# Fitting a minibinder to a bacterial DUF4268 domain-containing protein

The surface that the binder covers on this DUF4268 domain-containing protein consists mostly of strands and loops. Several tryptophans and a leucine offer nonpolar faces, with charged and polar side chains among and around them.

Target sequence: MPGQGPARGPGMKASAFLEAVRGHLPALMPEGLRDFRWRQAPSLLQVYYWYPAVHYELWLQRRHGLVELGLHFEGEREHNYRWASLLAGEMPRVLAELGRPAELEEWTGWWTRLHYTLPLSALDEGFARECARHLAHLVAVLQPLLDELRAVHGVPESRSTGPPRVRRHRPAARA

Starting binder sequence: MLSEEGKKKIEALRRYLESRPSVASVRVEGDSLVVTRRDGEYILRVPYSEAAEMSDEQIDHIKAQVD

This is the structural model for those sequences.
């Protein structure tokens, strides 16, 4: 017997889901920002343009039923607080352009972030596209502002907590 | 000055990281705990001076990078 419309497929594993999110990004990114770099761990997707300590993140918090989306500053304390301070002066513009609530905060004693959460939904293709739209929108709103602020204020690159050990490869993203 | 709570947090985190199959090494470099994944990617650094200020959420995030 035919069912009531097409059934949704089973959920993906988290790693496959994050790979699907990343796969949607090139079509959704602003034209000048489609050449992004990325890193992935079992529950995290990070996207960046400058260096890894400043990245856009999708974090699956399955134990809490949440997905975090945001811009993280994970360098050394001075770097992170400088960026949080600069963004604080721009928050009315940022919130207006995002069109939704977001929080700029000291996440820990030395990391800062601008973020919001979504309820965790089934890890399927539809939710992957939704998450990709959120990430691409954060990039579209925030990356031009970050570029402007860095140029105007001369903010140096994070020294991190040590030099990188491994050259990073930029994975090719297919349109 | 590193508190007793900070010492407990960093030592518990170190033991967790050392137990993960994805972790190649955990070592001290200067005043930081430095974690290298087996795939040779990105080094995670946790400064000892910040250890007492690690929130449960940050600890969960660090763990997520190696799970």
């Amino acid at each position: 017997m035919p069912g009531q419309g097409p059934a949704r497929g089973p959920g993906m594993k988290a790693s496959a889901f994050l790979e699907a999110v990343r796969g949607h990004l090139p079509a959704l990114m602003p034209e000048g920002l489609r050449d992004f770099r990325w890193r992935q761990a079992p529950s995290l997707l990070q996207v960046y343009y400058w260096y890894p300590a400043v990245h856009y993140e999708l974090w699956l918090q399955r134990r809490h039923g949440l997905v975090e989306l945001g811009l993280h500053f994970e360098g050394e304390r001075e770097h992170n607080y400088r960026w949080a301070s600069l963004l604080a002066g721009e928050m009315p513009r940022v919130l207006a352009e995002l069109g939704r609530p977001a929080e700029l905060e000291e996440w820990t004693g030395w990391w800062t972030r601008l973020h919001y959460t979504l309820p965790l939904s089934a890890l399927d293709e539809g939710f992957a596209r939704e998450c990709a739209r959120h990430l691409a929108h954060l990039v579209a709103v925030l990356q031009p502002l970050l570029d402007e602020l860095r140029a105007v204020h001369g903010v140096p690159e994070s020294r991190s907590t040590g030099p990188p050990r491994v050259r990073r490869h930029r994975p090719a993203a297919r349109a | 000055m590193l508190s007793e709570e900070g010492k407990k947090k960093i030592e518990a985190l170190r033991r967790y990281l050392e137990s993960r199959p994805s972790v190649a090494s955990v070592r001290v470099e200067g005043d930081s705990l430095v974690v290298t994944r087996r795939d040779g990617e990105y080094i995670l650094r946790v400064p000892y001076s910040e250890a007492a200020e690690m929130s449960d959420e940050q600890i969960d995030h660090i763990k997520a990078q190696v799970d």

The 67-residue binder begins with its third helix against target L44, W59, W107 and W111, while binder P47, E50 and M54 gather around target W110. Each mutant is built on the running best and compared with it. All structures and outcomes here come from calculation, and none is measured.

## Mutant 1: I43N and Q65H

Problem: What follows from I43N in a binder loop and Q65H in its third helix?

Solution: The pair is predicted to strengthen binding and becomes the running best. Like the glutamine, H65 rests on target L44, but it also reaches target W111 and hydrogen-bonds with target E74 and, through a backbone group, R39. N43 only grazes target S160. The binder shifts, losing a salt bridge to target R77 while its Y42 bonds to target E74. Histidine's polar ring looks like the main contributor, though neither replacement is tested alone.

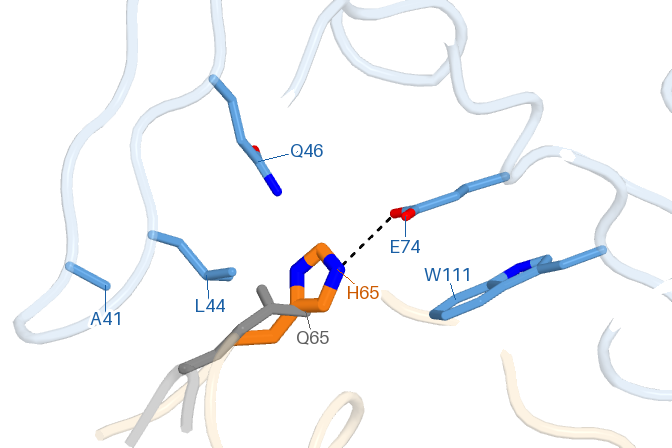
Q65H near target L44, E74 and W111, with the old side chain gray, the new one orange and target residues blue. These views use one predicted model apiece and draw its polar contacts as dashes; the text counts only contacts that most of the models share.

## Mutant 2: R37M and R45N

Problem: How does the binder fare with R37M in its second strand and R45N in its third?

Solution: The change is predicted to be neutral, so the running best stands. M37 removes a positive charge near target R39 but gives up most of the packing there, effects that may cancel. N45 keeps the hydrogen bond to target W110, a backbone interaction that needs no arginine.

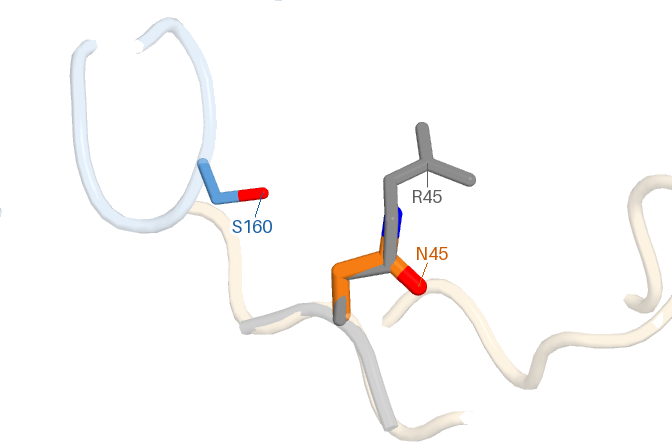
R45N shown with target S160.

## Mutant 3: V46L

Problem: What does one extra carbon do when V46L enters the binder's third strand?

Solution: The calculation favors it, and L46 is carried forward. Both side chains lie against target W110, and the longer leucine plausibly fits that broad ring better. Binder Y42 also gains contact with target A53, and binder H61 with target H72.

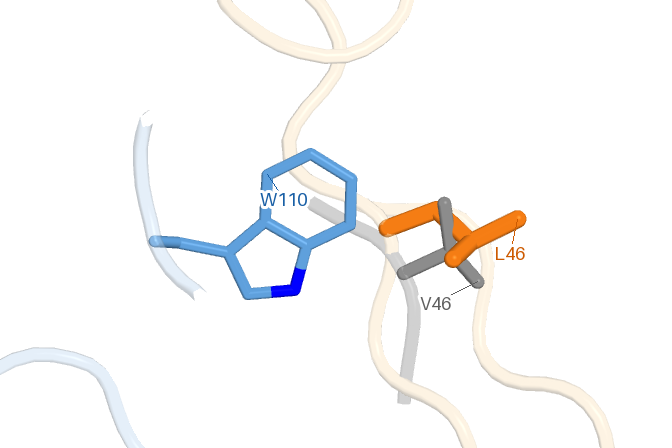
V46L beside target W110.

## Mutant 4: P47W and D67F

Problem: What is the effect of two aromatic replacements, P47W in the third strand and D67F at the binder's end?

Solution: They are computed to be strongly unfavorable and are dropped. P47 sits against target W110, whereas W47 finds no stable partner. F67 meets target P42 more fully than the aspartate does, but binder H65 loses its backbone bond with target R39. The compact proline may fit where tryptophan cannot.

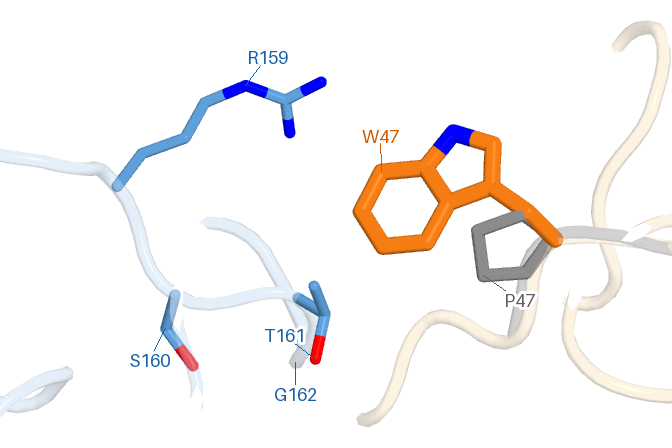
P47W with target R159, S160, T161 and G162, the old binder overlaid on the new pose.

## Mutant 5: G40W and E41K

Problem: How does a binder loop respond to G40W together with the charge reversal E41K?

Solution: This mutant is predicted to weaken binding and is set aside. W40 reaches target R39 and Q40, which the glycine does not. However, K41 abandons the glutamate's contacts with target R39, P52 and R165 and approaches the positive target R37. The binder moves, and its Y42 loses the bond to target E74. Repulsion in this arginine-rich region is one possible cause.

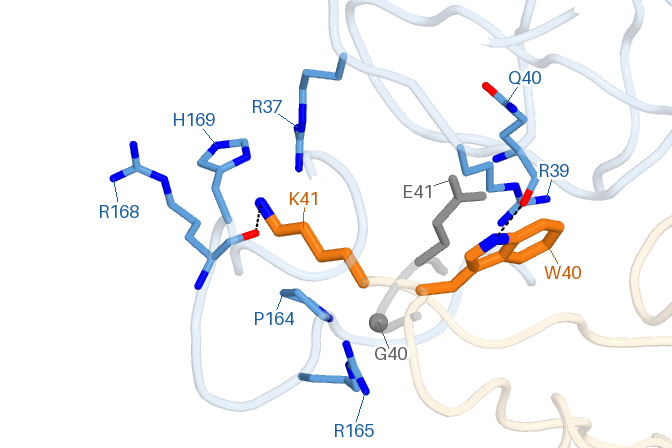
G40W and E41K with target R37, R39, Q40 and R165, the old binder overlaid on the new pose.

## Mutant 6: H65M

Problem: What happens when H65M puts a flexible, nonpolar side chain in the third helix?

Solution: It is predicted to be very harmful, so H65 stays. Methionine still touches target L44 but loses target W111 and the hydrogen bonds with target E74 and R39, and the binder shifts. Since glutamine also reaches only target L44, the position seems to reward a ring that both packs and hydrogen-bonds.

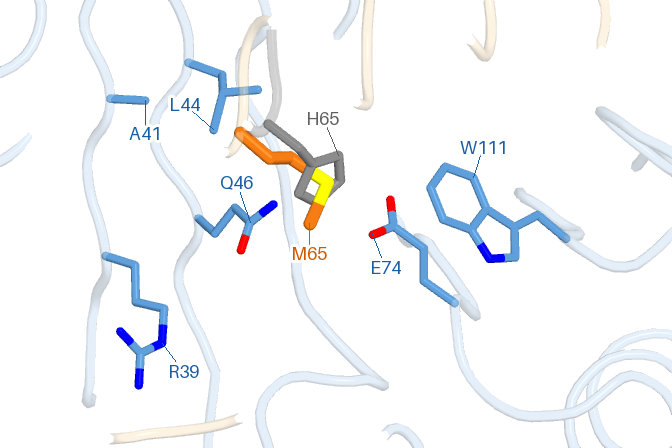
H65M among target R39, L44, E74 and W111.

## Mutant 7: R37Q and H61Y

Problem: Where do R37Q in the second strand and H61Y in the third helix leave the design?

Solution: The calculation strongly disfavors them, and neither is kept. Y61 retains the histidine's partners, target E57, W59, H72, W107 and W111, and adds target L44 and E74. Yet Q37 leaves target R39, the binder shifts, and its Y42 loses target P52, A53 and E74. The larger ring may gain its contacts at another residue's expense.

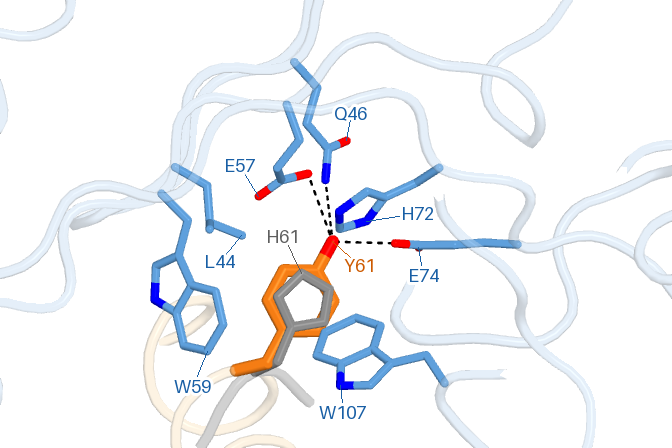
H61Y among target E57, W59, E74 and W107.

## Mutant 8: E41V and E57L

Problem: What if two binder glutamates turn nonpolar, through E41V in a loop and E57L in the third helix?

Solution: The combination is computed to be favorable and becomes the running best. V41 keeps contact with target R39 and P52, though not R165. L57 spans target W59 and W107, where the glutamate meets only W59, suggesting that leucine better suits these aromatic faces. New hydrogen bonds join binder H61 to target W107 and binder H65 to target Q46.

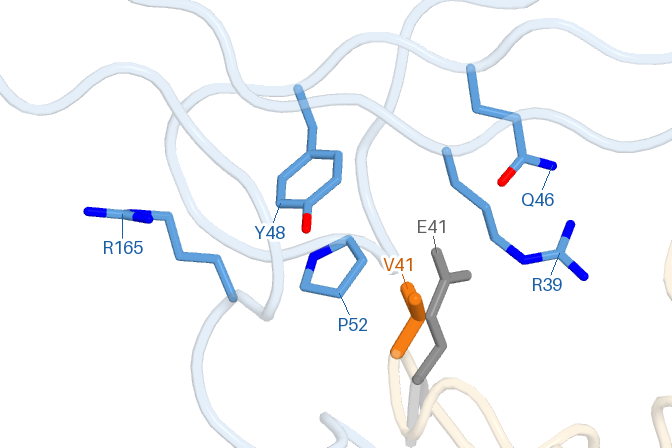
E41V with target R39, Y48, P52 and R165.

## Mutant 9: M54L and H61V

Problem: What comes of pairing M54L, in the loop before the third helix, with H61V within it?

Solution: The pair is predicted to be highly deleterious and is discarded. The binder cannot be placed reliably, so its new contacts are unknown. In the running best, M54 touches target T108 and W110, while H61 sits among tryptophans and hydrogen-bonds to target E57 and W107. A valine side chain cannot make such bonds, which may contribute.

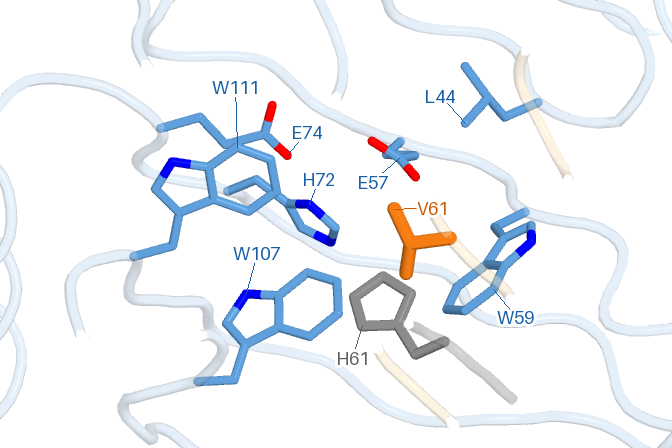
H61V with target E57, W59, W107 and W111.

## Mutant 10: N43T and Q58Y

Problem: How do N43T in a loop and Q58Y in the third helix compare with the running best?

Solution: They are heavily disfavored by the calculation and left behind. Beforehand, N43 merely brushes target S160, while Q58 lies against target W107 and T108. Tyrosine might crowd that space, but the mutant has no dependable modelled position, so contacts cannot settle the cause.

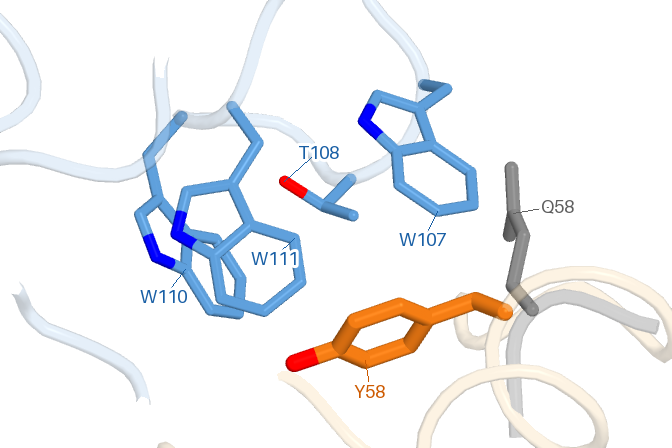
Q58Y with target W107, T108, W110 and W111.

## Mutant 11: M54L

Problem: What does the loop replacement M54L do alone?

Solution: It is predicted to be harmless but brings no gain, so M54 remains. Leucine covers target T108 and W110 as methionine does. This points to H61V as the likely source of the large loss in mutant 9.

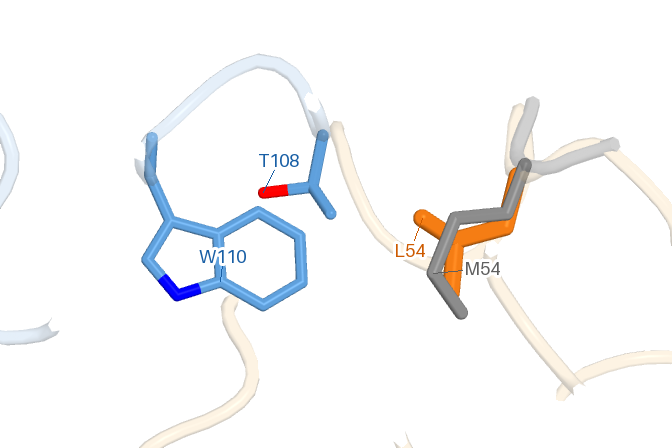
M54L beside target T108 and W110.

## Mutant 12: E50K and A64Q

Problem: What results from E50K in the binder's second helix and A64Q in its third?

Solution: The two are predicted to weaken binding greatly and are not retained. Q64 extends the alanine's contact with target L44 to target A41 and S43, bonding to the latter's backbone. K50 keeps target W110 but loses G109. Meanwhile, target R39 loses contact with binder R37 and V41 and its salt bridge to binder D39, losses that may outweigh the local gains.

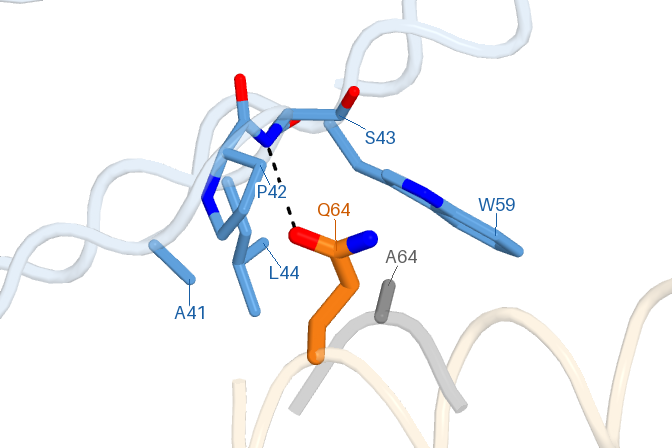
A64Q near target A41, S43 and L44.

## Mutant 13: L44Y and R45G

Problem: How does the binder's third strand take L44Y and R45G?

Solution: This mutant is computed to be very unfavorable, leaving the running best unchanged. Y44 preserves the contact with target W111, and G45 the backbone bond with target W110. Elsewhere, binder E50 and M54 lose target W110, and binder Y42 loses its bond to target E74. Added bulk or glycine's flexibility could be disturbing how the strand sits.

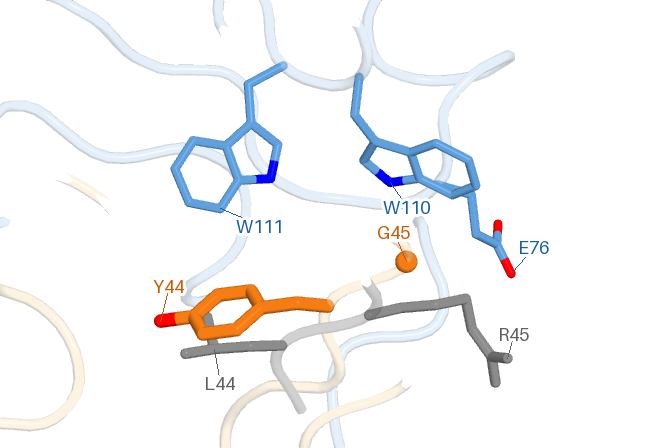
L44Y and R45G with target E76, W110 and W111.

## Mutant 14: V41D and Q58D

Problem: What do two aspartates bring, V41D in a loop and Q58D in the third helix?

Solution: Their predicted effect is severely harmful, and both are dropped. D58 keeps target W107 and T108 and adds a hydrogen bond to the former. D41, however, only skims the valine's partners, target R39 and P52, and binder Y42 loses target P52 and E74. Since glutamate also packs at position 41, aspartate's short, polar shape is a likelier problem than charge alone, though D58 may share responsibility.

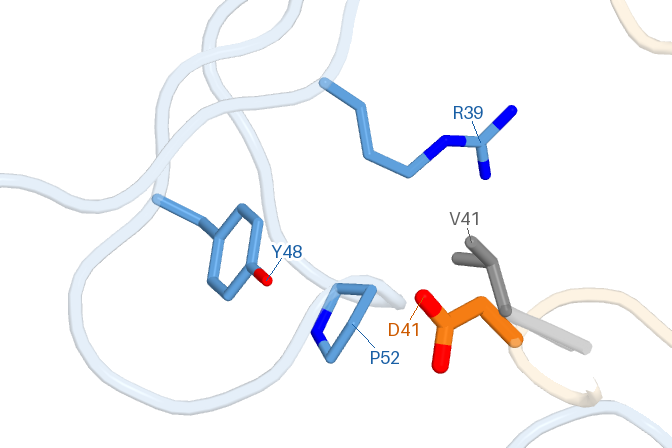
V41D near target R39, Y48 and P52.

## Mutant 15: R37F and L57E

Problem: How do R37F in the second strand and L57E in the third helix act together?

Solution: The calculation disfavors the pair, so the running best holds. F37 touches target R39 without arginine's like charge, although binder V41 loses that partner. The new glutamate hardly reaches target W59 and Q61, giving up leucine's packing on target W59 and W107, a plausible cost.

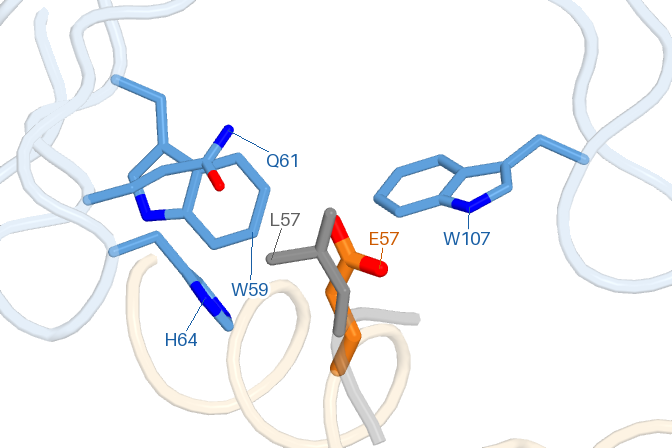
L57E with target W59, Q61, H64 and W107.

## Mutant 16: L57E

Problem: What does L57E in the third helix do by itself?

Solution: It is predicted to be deleterious, and L57 stays. Glutamate keeps target W59 but loses W107, and binder H65 loses its bond to target Q46. This reversal shows that leucine contributes to the predicted gain in mutant 8, probably by covering both tryptophans.

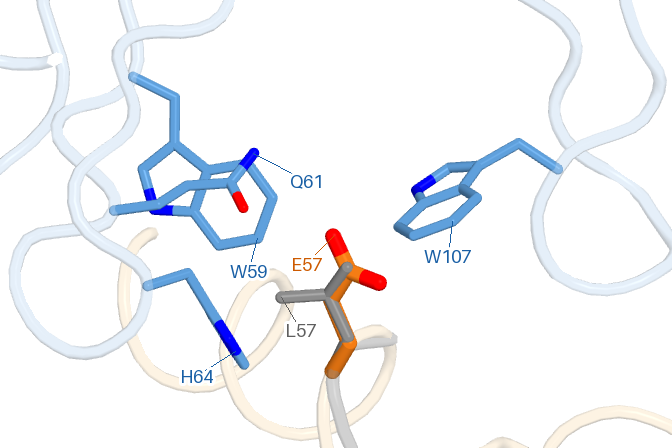
L57E shown among target W59, Q61, H64 and W107.

## The resulting design

The overall best is mutant 8, which carries I43N, Q65H, V46L, E41V and E57L and is predicted to bind far better than the starting design.

Final binder sequence: MLSEEGKKKIEALRRYLESRPSVASVRVEGDSLVVTRRDGVYNLRLPYSEAAEMSDLQIDHIKAHVD

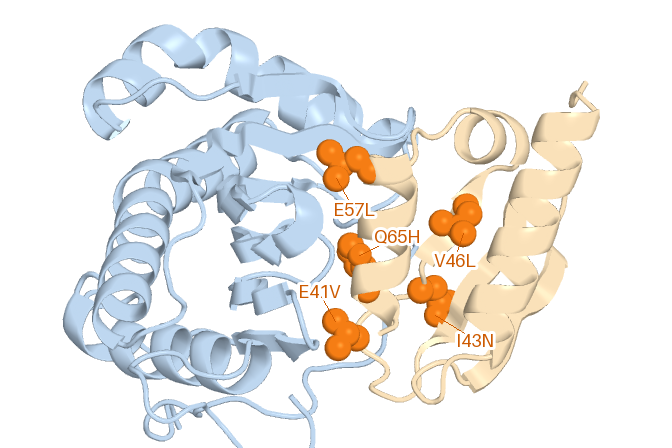
The whole final complex, with the target pale blue, the binder pale orange and side chains that differ from the start as orange spheres.

## What this target wants from a binder

The predictions favor nonpolar cover for the target's tryptophans. Leucine suits binder position 57, across target W59 and W107, and position 46, against target W110. Binder P47 and E50 also border target W110, as does position 54, where methionine and leucine serve about equally.

Where aromatic and acidic target residues meet, the predictions favor histidine: binder H61 bonds to target E57, and binder H65 to target E74, while both pack on tryptophan. Nearby, the favored design sets binder V41 against target R39 and P52 and keeps binder Y42 bonded to target E74, a link that several disfavored mutants lose.

The calculations argue directly against methionine at binder position 65 and glutamate at 57, and by inference against valine at 61. Tyrosine at 44, 58 or 61, tryptophan at 47, lysine at 41 or 50 and aspartate at 41 are suspect, as are their companion replacements, but each appears only in a pair. Extra contacts at one residue tend to bring no predicted benefit when established contacts elsewhere come apart.